Researcher: The target is a beta-lactamase-inhibitor-like PepSY-like domain-containing protein from Chitinophaga.

Target sequence: MKILQIAFALLVSGAFFTPQVKAQEETLLKAERIKADKLPPEVLDAYKKKFPNANLKDIVKLPTKVYKKDWEIEESQQPTGDEEYYNLFLSGDNIQLEALYDRNGNLIRANEVAKNVALPTNTMQYIVKNYKGYLVKKDKVKRLIEPNSINAEWEVTIAKGKDSKRLLFGTDGEFKKEK

Starting minibinder sequence: MSDEMLKELVEMMKELIKNVDSENLEELLIEFYDKAKKVYDKMLISPDFTPEEIEEFKQLLANFVNNTIMYGSKDPEEVKERLEEFLEKLEKLA

This is the structural model for those sequences.
């Protein structure tokens, strides 16, 4: 599963250079930073409920739909002023989050990077079984959060003295590989 | 609800300490981790816990993993001492 990072409009223009790229770049550059008092109350309530311990750091109002599974945005239509999206940049202790909401407070998707989060139990079981004597030094999880699904990639750093290894695990905590 | 979750963990650890010489100790430690992980996940979305309390529990759980599960001691008295130390800290949170 690819982690969708909802980047700002400039990243889309860099993927495809044609004679029409300048017009598309200008359209995508209509993204606007706004202050919290311009955030719809429904979005304000939604992110506080979903991420109660995260602090709002920045808000980008997106007059066009800006989403892609693979970080490339296919812009076929720009929504008019009635289709508004808000990309919220949230942070907390060891967590960074981008959350894309529509104006009604519906979460479209969020990208989360969290550090030193308690590992899934089966991930712990795998490490105990296959790496006895190592210490778990740190972990990082990247999550793609959508209305009906969460996909995750875990990177766990373990060490035994000077021997250090990085292990990758998937959404259900299943081992993928040693890096 | 918050007090009950942590109190359940306290009671589970007390029972685990009584079984520190079990041949199944590793399994019991992992079962405790599983329950504690579920409590942690609920703390993250609960309005009843401050960020400081959540961080303290996270650190406590990370220490449990390394000092008991991953440490791998076969000496029941050494394990018991580590578990009692963990229990003391957990009781302060509960």
């Amino acid at each position: 599963m690819k982690i969708l990072q909802i980047a700002f409009a400039l990243l889309v223009s860099g993927a495809f250079f044609t004679p029409q790229v300048k017009a598309q770049e200008e359209t995508l550059l209509k993204a606007e930073r706004i202050k919290a008092d311009k955030l719809p109350p429904e979005v304000l309530d939604a992110y506080k409920k979903k991420f109660p311990n995260a602090n709002l750091k920045d808000i980008v109002k997106l007059p066009t739909k800006v989403y892609k599974k693979d970080w490339e945005i296919e812009e076929s239509q720009q929504p008019t002023g009635d289709e508004e999206y808000y990309n919220l940049f949230l942070s907390g202790d060891n967590i960074q989050l981008e959350a894309l909401y529509d104006r009604n407070g519906n979460l479209i998707r969020a990208n989360e990077v969290a550090k030193n989060v308690a590992l899934p139990t089966n991930t712990m079981q795998y490490i105990v079984k296959n790496y006895k004597g190592y210490l778990v030094k740190k972990d990082k999880v990247k999550r793609l959060i959508e209305p009906n699904s969460i996909n995750a990639e875990w990177e766990v750093t373990i060490a035994k003295g000077k021997d250090s290894k990085r292990l990758l695990f998937g959404t259900d905590g299943e081992f993928k590989k040693e890096k | 609800m918050s007090d009950e979750m942590l109190k359940e963990l306290v009671e589970m650890m007390k029972e685990l300490i009584k079984n520190v010489d079990s041949e199944n100790l590793e399994e019991l430690l992992i079962e405790f981790y599983d329950k504690a992980k579920k409590v942690y996940d609920k703390m993250l979305i609960s309005p009843d816990f401050t960020p400081e309390e959540i961080e303290e529990f996270k650190q406590l759980l990370a220490n449990f993993v390394n000092n008991t599960i991953m440490y791998g001691s076969k000496d029941p008295e050494e394990v018991k001492e580590r578990l009692e130390e963990f229990l003391e800290k957990l009781e302060k949170l509960a």

Modeller: Every structure and binding outcome here is computed, and none is measured.

Researcher: The first step is L44->F + N66->I. What do those binder residues touch, and how does the variant fare?

Modeller: In helix 2, the backbone of L44 hydrogen-bonds to target N53. In helix 3, N66 lies against target L135 and hydrogen-bonds to the V136 backbone. The pair is predicted to destabilize the complex severely, leaving no reliable pose. Isoleucine cannot make the asparagine's hydrogen bond, which may matter, though either mutation could be responsible.

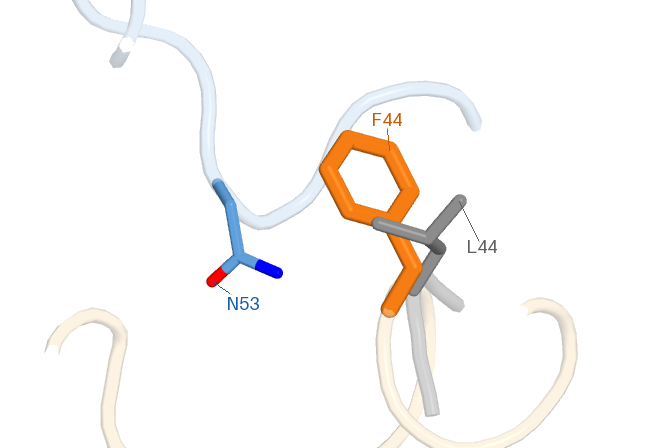
L44->F near target N53, overlaid on the earlier pose, with the old side chain gray, the new one orange and target residues blue. The close-ups each come from a single predicted structure, whose polar contacts are dashed; some don't hold up in repeat predictions, and the text doesn't count them.

Researcher: What about Y33->F + N66->L?

Modeller: Besides N66, this replaces Y33 in helix 2, which hydrogen-bonds to the backbone of target L119 and rests against L119, T121 and M124. The variant is a far poorer predicted binder, and its placement is uncertain. Both mutations remove a polar group that pairs with target backbone, so hydrophobic bulk may be an inadequate substitute.

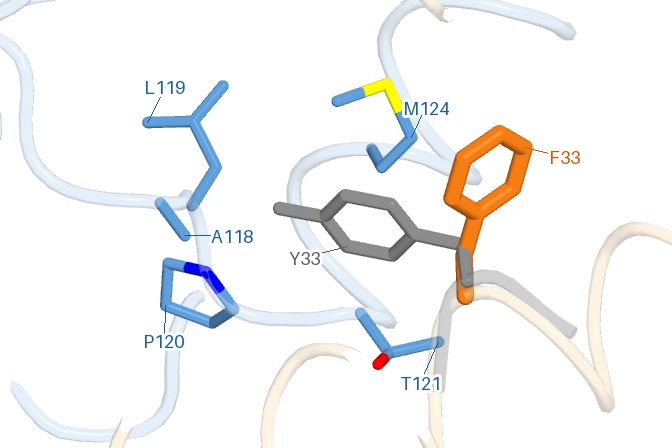
Y33->F overlaid on the earlier pose, beside target L119, T121 and M124.

Researcher: Next is K37->W + E55->Q.

Modeller: K37, in helix 2, leans on target A118 and L119, while E55, in helix 3, sits near the like-charged target D93. Together the mutations are predicted to destabilize the complex greatly, and no dependable pose emerges. Glutamine should ease the repulsion, so the bulky tryptophan is the likelier culprit, but neither is tested alone.

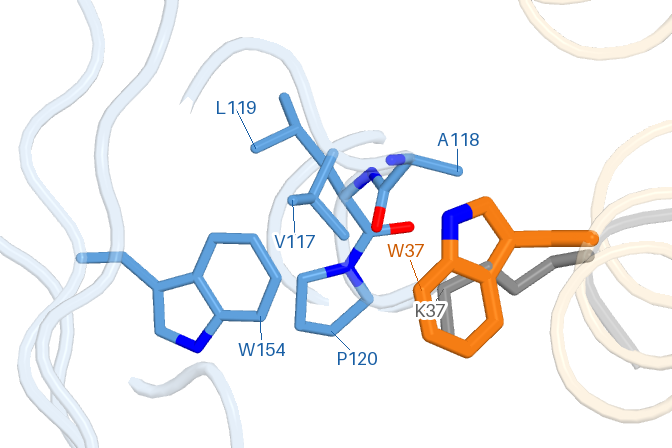
K37->W overlaid on the earlier pose, with target A118, L119 and W154.

Researcher: How does Y33->H + K58->Y do?

Modeller: Y33 has its bond to the target L119 backbone, and K58, in helix 3, only grazes target N94, K115 and N116. This is a much poorer predicted binder, with no trustworthy pose. Y33 has more contacts to lose, but the pair cannot show which mutation matters.

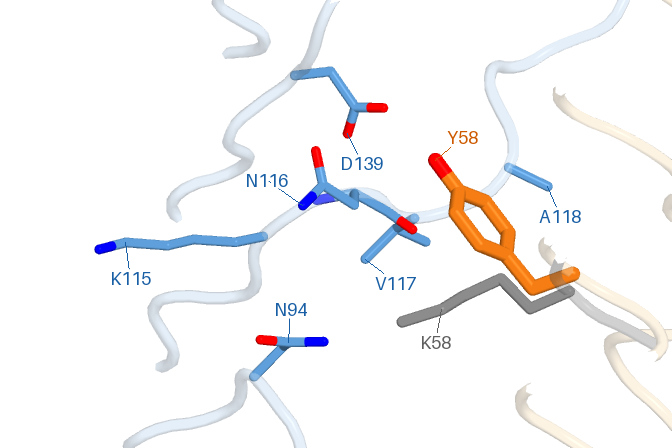
K58->Y overlaid on the earlier pose, near target N94, K115 and N116.

Researcher: And Y33->H alone, at that same contact with target L119, T121 and M124?

Modeller: It too is predicted to destabilize the complex severely, and the binder finds no convincing position. Histidine can hydrogen-bond, but it is shorter than tyrosine and probably cannot both reach the target backbone and cover M124. This mutation could account for the previous result, so K58->Y remains an open question.

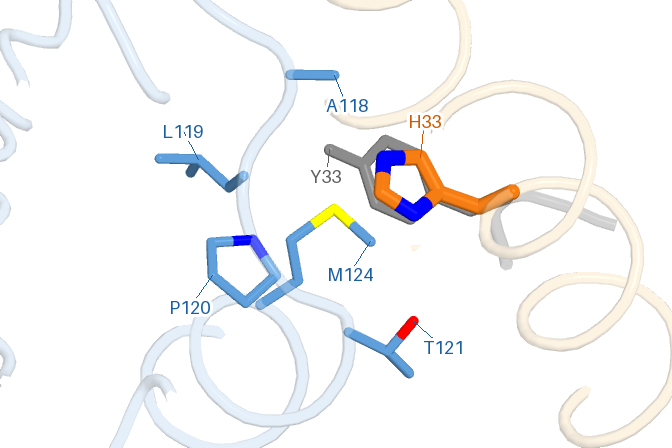
Y33->H beside target L119, T121 and M124.

Researcher: What happens with M70->Y?

Modeller: M70, in helix 3, nestles against target I127, V128 and Y134. Tyrosine there makes a far poorer predicted binder, without a reliable pose. This hydrophobic patch may accommodate a flexible, unbranched chain more easily than a rigid ring.

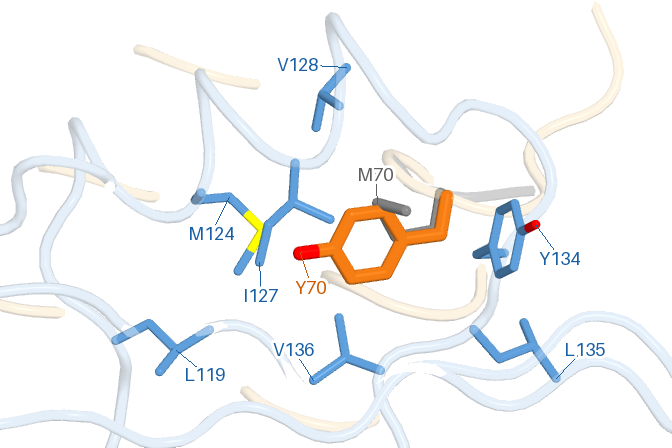
M70->Y overlaid on the earlier pose, among target I127, V128 and Y134.

Researcher: Then comes Y33->M + K37->Q.

Modeller: Both original residues touch target L119, with Y33 also reaching T121 and M124, and K37 reaching A118. A large destabilization of the complex is predicted, and the pose is unresolved. Methionine lacks the ring and hydroxyl, which fits the other Y33 results, although the glutamine's share is unknown.

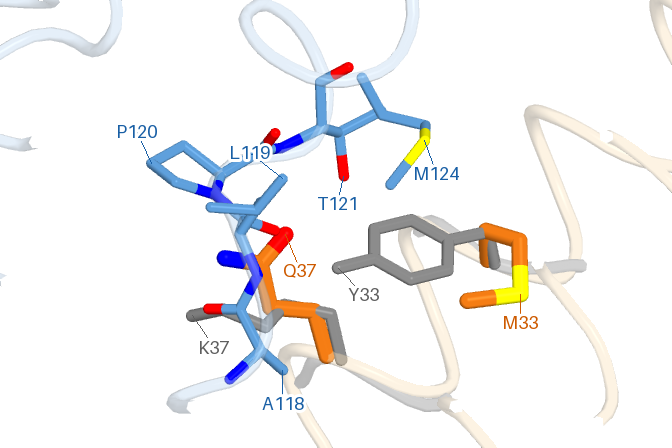
Y33->M + K37->Q overlaid on the earlier pose, with target A118, L119, T121 and M124.

Researcher: What about E55->R, where the glutamate sits near target D93?

Modeller: That is predicted to stabilize the complex. R55 forms a salt bridge with D93, so the gain probably comes from turning repulsion into attraction. This variant replaces the starting design as the reference.

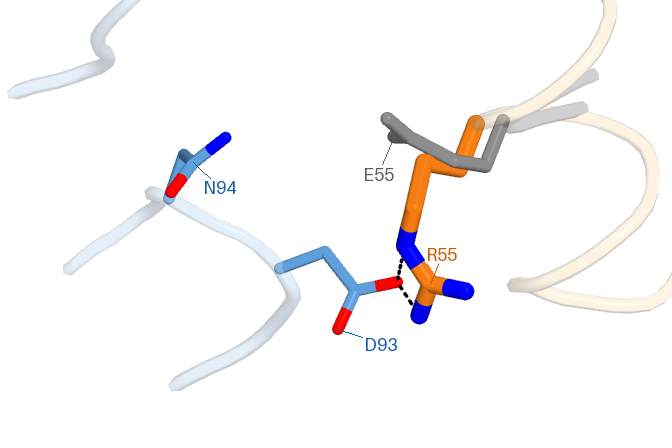
E55->R with target D93 and N94.

Researcher: Next, E26->V + L44->Y.

Modeller: E26, in helix 2, touches target V128 and forms a salt bridge with K132, and L44 has its backbone bond to target N53. The result is a much poorer predicted binder than the reference. V26 only brushes V128, while Y44 lies against target I95 and the N53 bond is gone. The new packing apparently cannot repay the lost polar contacts, though the two mutations' effects are not separated.

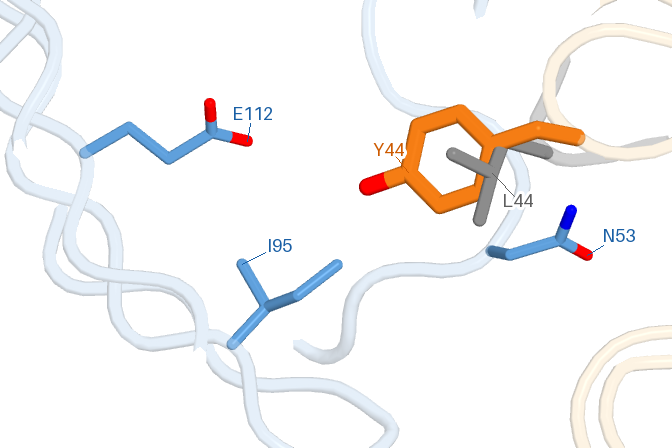
L44->Y near target N53, I95 and E112.

Researcher: How about Y33->H + M70->I?

Modeller: Y33 holds the target L119 backbone. In this reference, M70 adds a backbone-to-backbone hydrogen bond with target G133 to its contacts with I127, V128 and Y134. The combination is predicted to destabilize the complex sharply, with no credible pose. Y33->H already does that alone in the starting design, so we learn little about isoleucine.

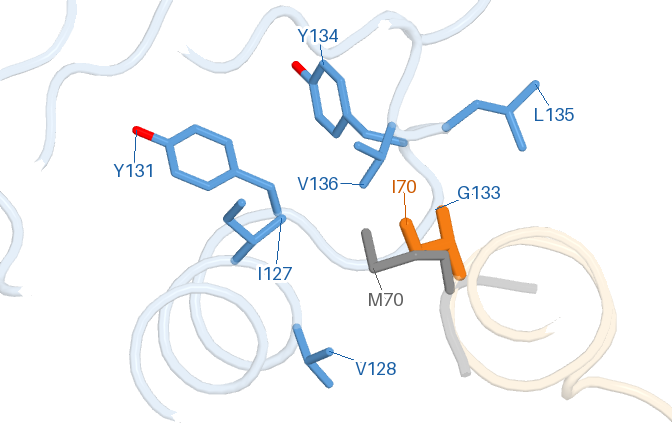
M70->I overlaid on the earlier pose, near target I127, V128, G133 and Y134.

Researcher: What does D41->N do?

Modeller: D41 is in helix 2 and has no persistent contact with the target. Its amide counterpart is a far poorer predicted binder, with no well-defined placement. The contacts do not explain this.

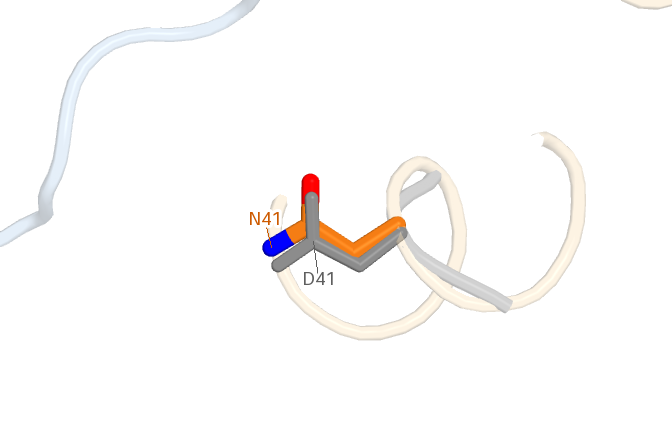
D41->N overlaid on the earlier pose, with no target residue close enough to draw.

Researcher: And M70->L, on the patch formed by target I127, V128 and Y134?

Modeller: It is predicted to destabilize the complex greatly. L70 keeps target V128 and meets L135 and V136, but loses I127, Y134 and the backbone bond to G133. Shorter, branched leucine seems to sit differently, suggesting that shape matters here as well as hydrophobicity.

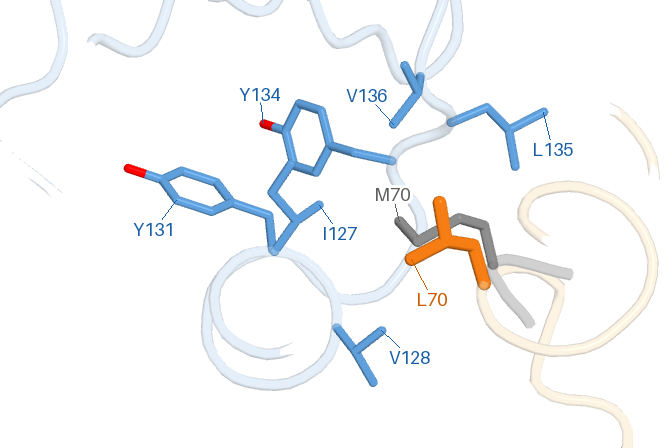
M70->L among target I127, V128, Y134, L135 and V136.

Researcher: Now L44->K + K58->Y.

Modeller: L44 bonds through its backbone to target N53, and in this reference K58 touches target N116 and hydrogen-bonds to its backbone. The variant is a better predicted binder and becomes the reference, keeping R55. K44 preserves the N53 bond, while Y58 spreads across target N116, V117 and A118. That broader contact may help, but either mutation could supply the gain.

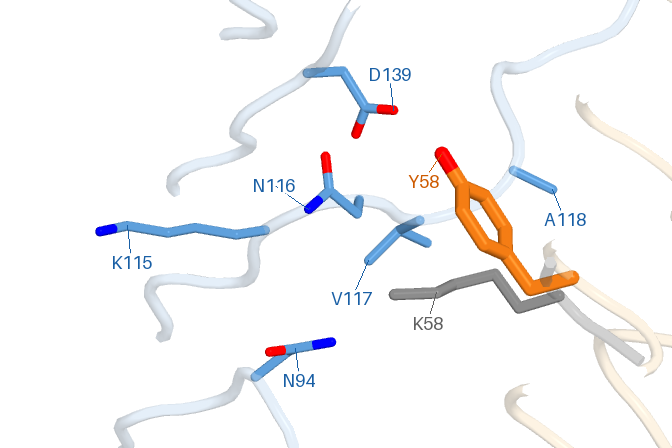
K58->Y with target N116, V117, A118 and D139.

Researcher: What about Y58->A, removing the ring that covers target N116, V117 and A118?

Modeller: Predicted binding is essentially unchanged, and the reference keeps Y58. A58 touches only target V117, but elsewhere binder I30 and I69 gain contact with target M124, and binder N66 with target V136. Those adjustments may compensate. The ring appears dispensable, so the previous gain may owe more to K44 or to removing K58.

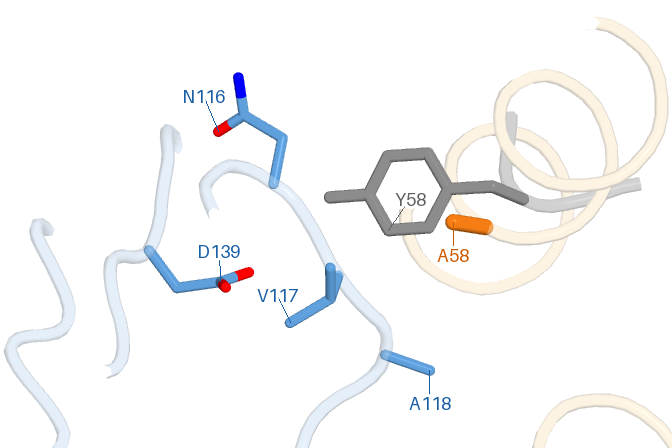
Y58->A near target N116, V117 and A118.

Researcher: Next is I45->E + Y58->W.

Modeller: I45, in helix 2, just skims target P52 and N53, and Y58 covers target N116 through A118. These mutations are predicted to destabilize the complex severely, leaving the pose uncertain. Glutamate might be repelled by nearby target E112, or tryptophan might be too large, and the pair cannot distinguish these.

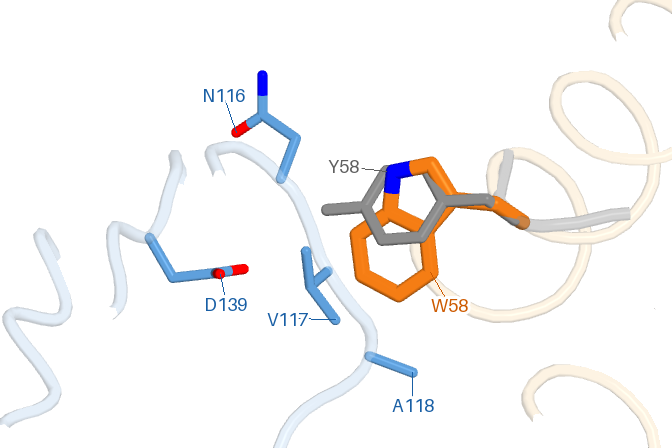
Y58->W overlaid on the earlier pose, beside target N116, V117, A118 and D139.

Researcher: How does R55->E + M70->L compare?

Modeller: R55 pairs with target D93, and M70 contacts target I127, V128, Y134 and the G133 backbone. This is a poorer predicted binder. E55 loses the salt bridge and barely reaches target N94. L70 touches target I127, V128 and L135 but gives up Y134 and G133, and the bridge from binder E26 to target K132 also disappears. Both mutations probably contribute, given the earlier single changes at these positions.

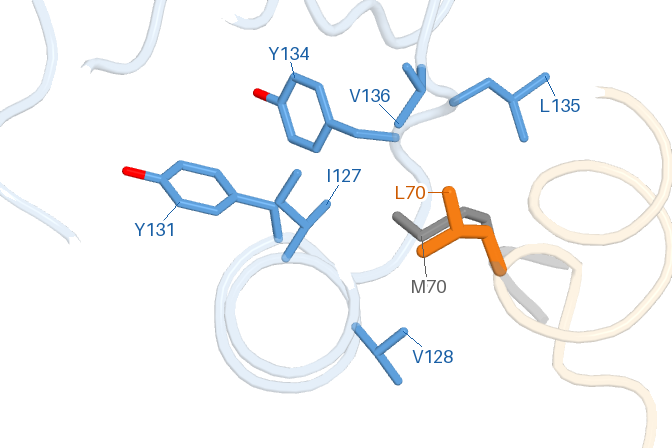
M70->L with target I127, V128, Y134 and L135.

Researcher: And K37->A + I45->Y?

Modeller: K37 rests on target A118 and L119, while I45 makes only glancing contact with target P52 and N53. The pair is predicted to stabilize the complex, and it becomes the reference. A37 hardly touches A118, but Y45 fits against target N53, I95 and E112 and hydrogen-bonds to E112 and R143. Binder Y40 gains packing and a hydrogen bond to the backbone of target N116, and binder K44 bonds to the target D93 backbone, while Y58 leaves target V117 and A118. Tyrosine's combination of ring and hydroxyl plausibly drives the gain, although alanine may also make room for the shift.

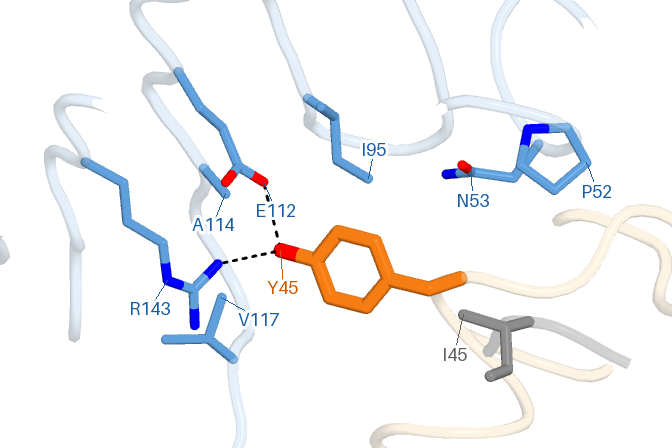
I45->Y among target N53, I95, E112 and R143.

Researcher: Which design is best overall?

Modeller: That last reference, carrying K37->A + L44->K + I45->Y + E55->R + K58->Y. It is a far better predicted binder than the starting design, with a confidently modelled interface.

Final sequence: MSDEMLKELVEMMKELIKNVDSENLEELLIEFYDKAAKVYDKMKYSPDFTPEEIREFYQLLANFVNNTIMYGSKDPEEVKERLEEFLEKLEKLA

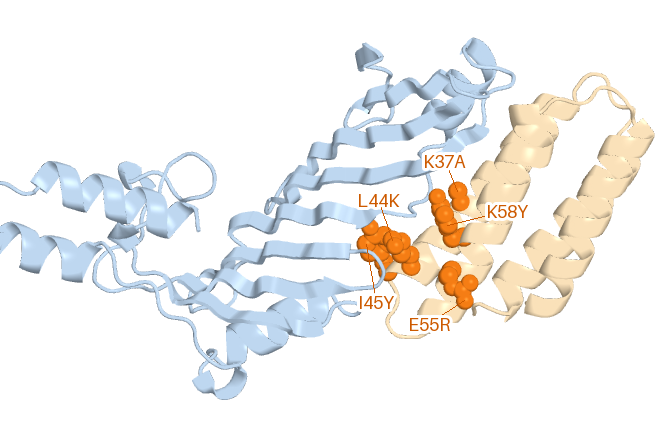
The whole final complex, with the target pale blue, the binder pale orange and side chains that differ from the start as orange spheres.

Researcher: What does this target want from a binder?

Modeller: The predictions favor hydrophobic packing combined with hydrogen bonds to exposed target backbone. Binder Y33 supplies both, covering target M124 and bonding to L119, and flexible M70 suits the patch of target I127, V128 and Y134. Binder V65 and I69 extend that packing over target M124 and V128. Around it, the modelled interface keeps polar binder residues: N66 at the target V136 backbone, D34 at target T121 and acidic E26 opposite target K132.

At the other end, the favored design has binder Y40 along target N116 to A118, K44 reaching the backbones of target D93 and K115, and Y45 bonding to target E112 and R143, with a small residue at binder position 37. Arginine is preferred to glutamate at position 55, near target D93, though its salt bridge is not evident in the final model. Position 58 accepts alanine or tyrosine, which finally hydrogen-bonds to target D139.

The predictions argue against histidine at 33, leucine or tyrosine at 70 and, for unclear reasons, asparagine at 41. Other replacements of Y33, hydrophobic residues at 26 or 66, aromatics at 44, glutamate at 45 and tryptophan at 37 or 58 also look unfavorable, but that evidence comes only from paired mutations.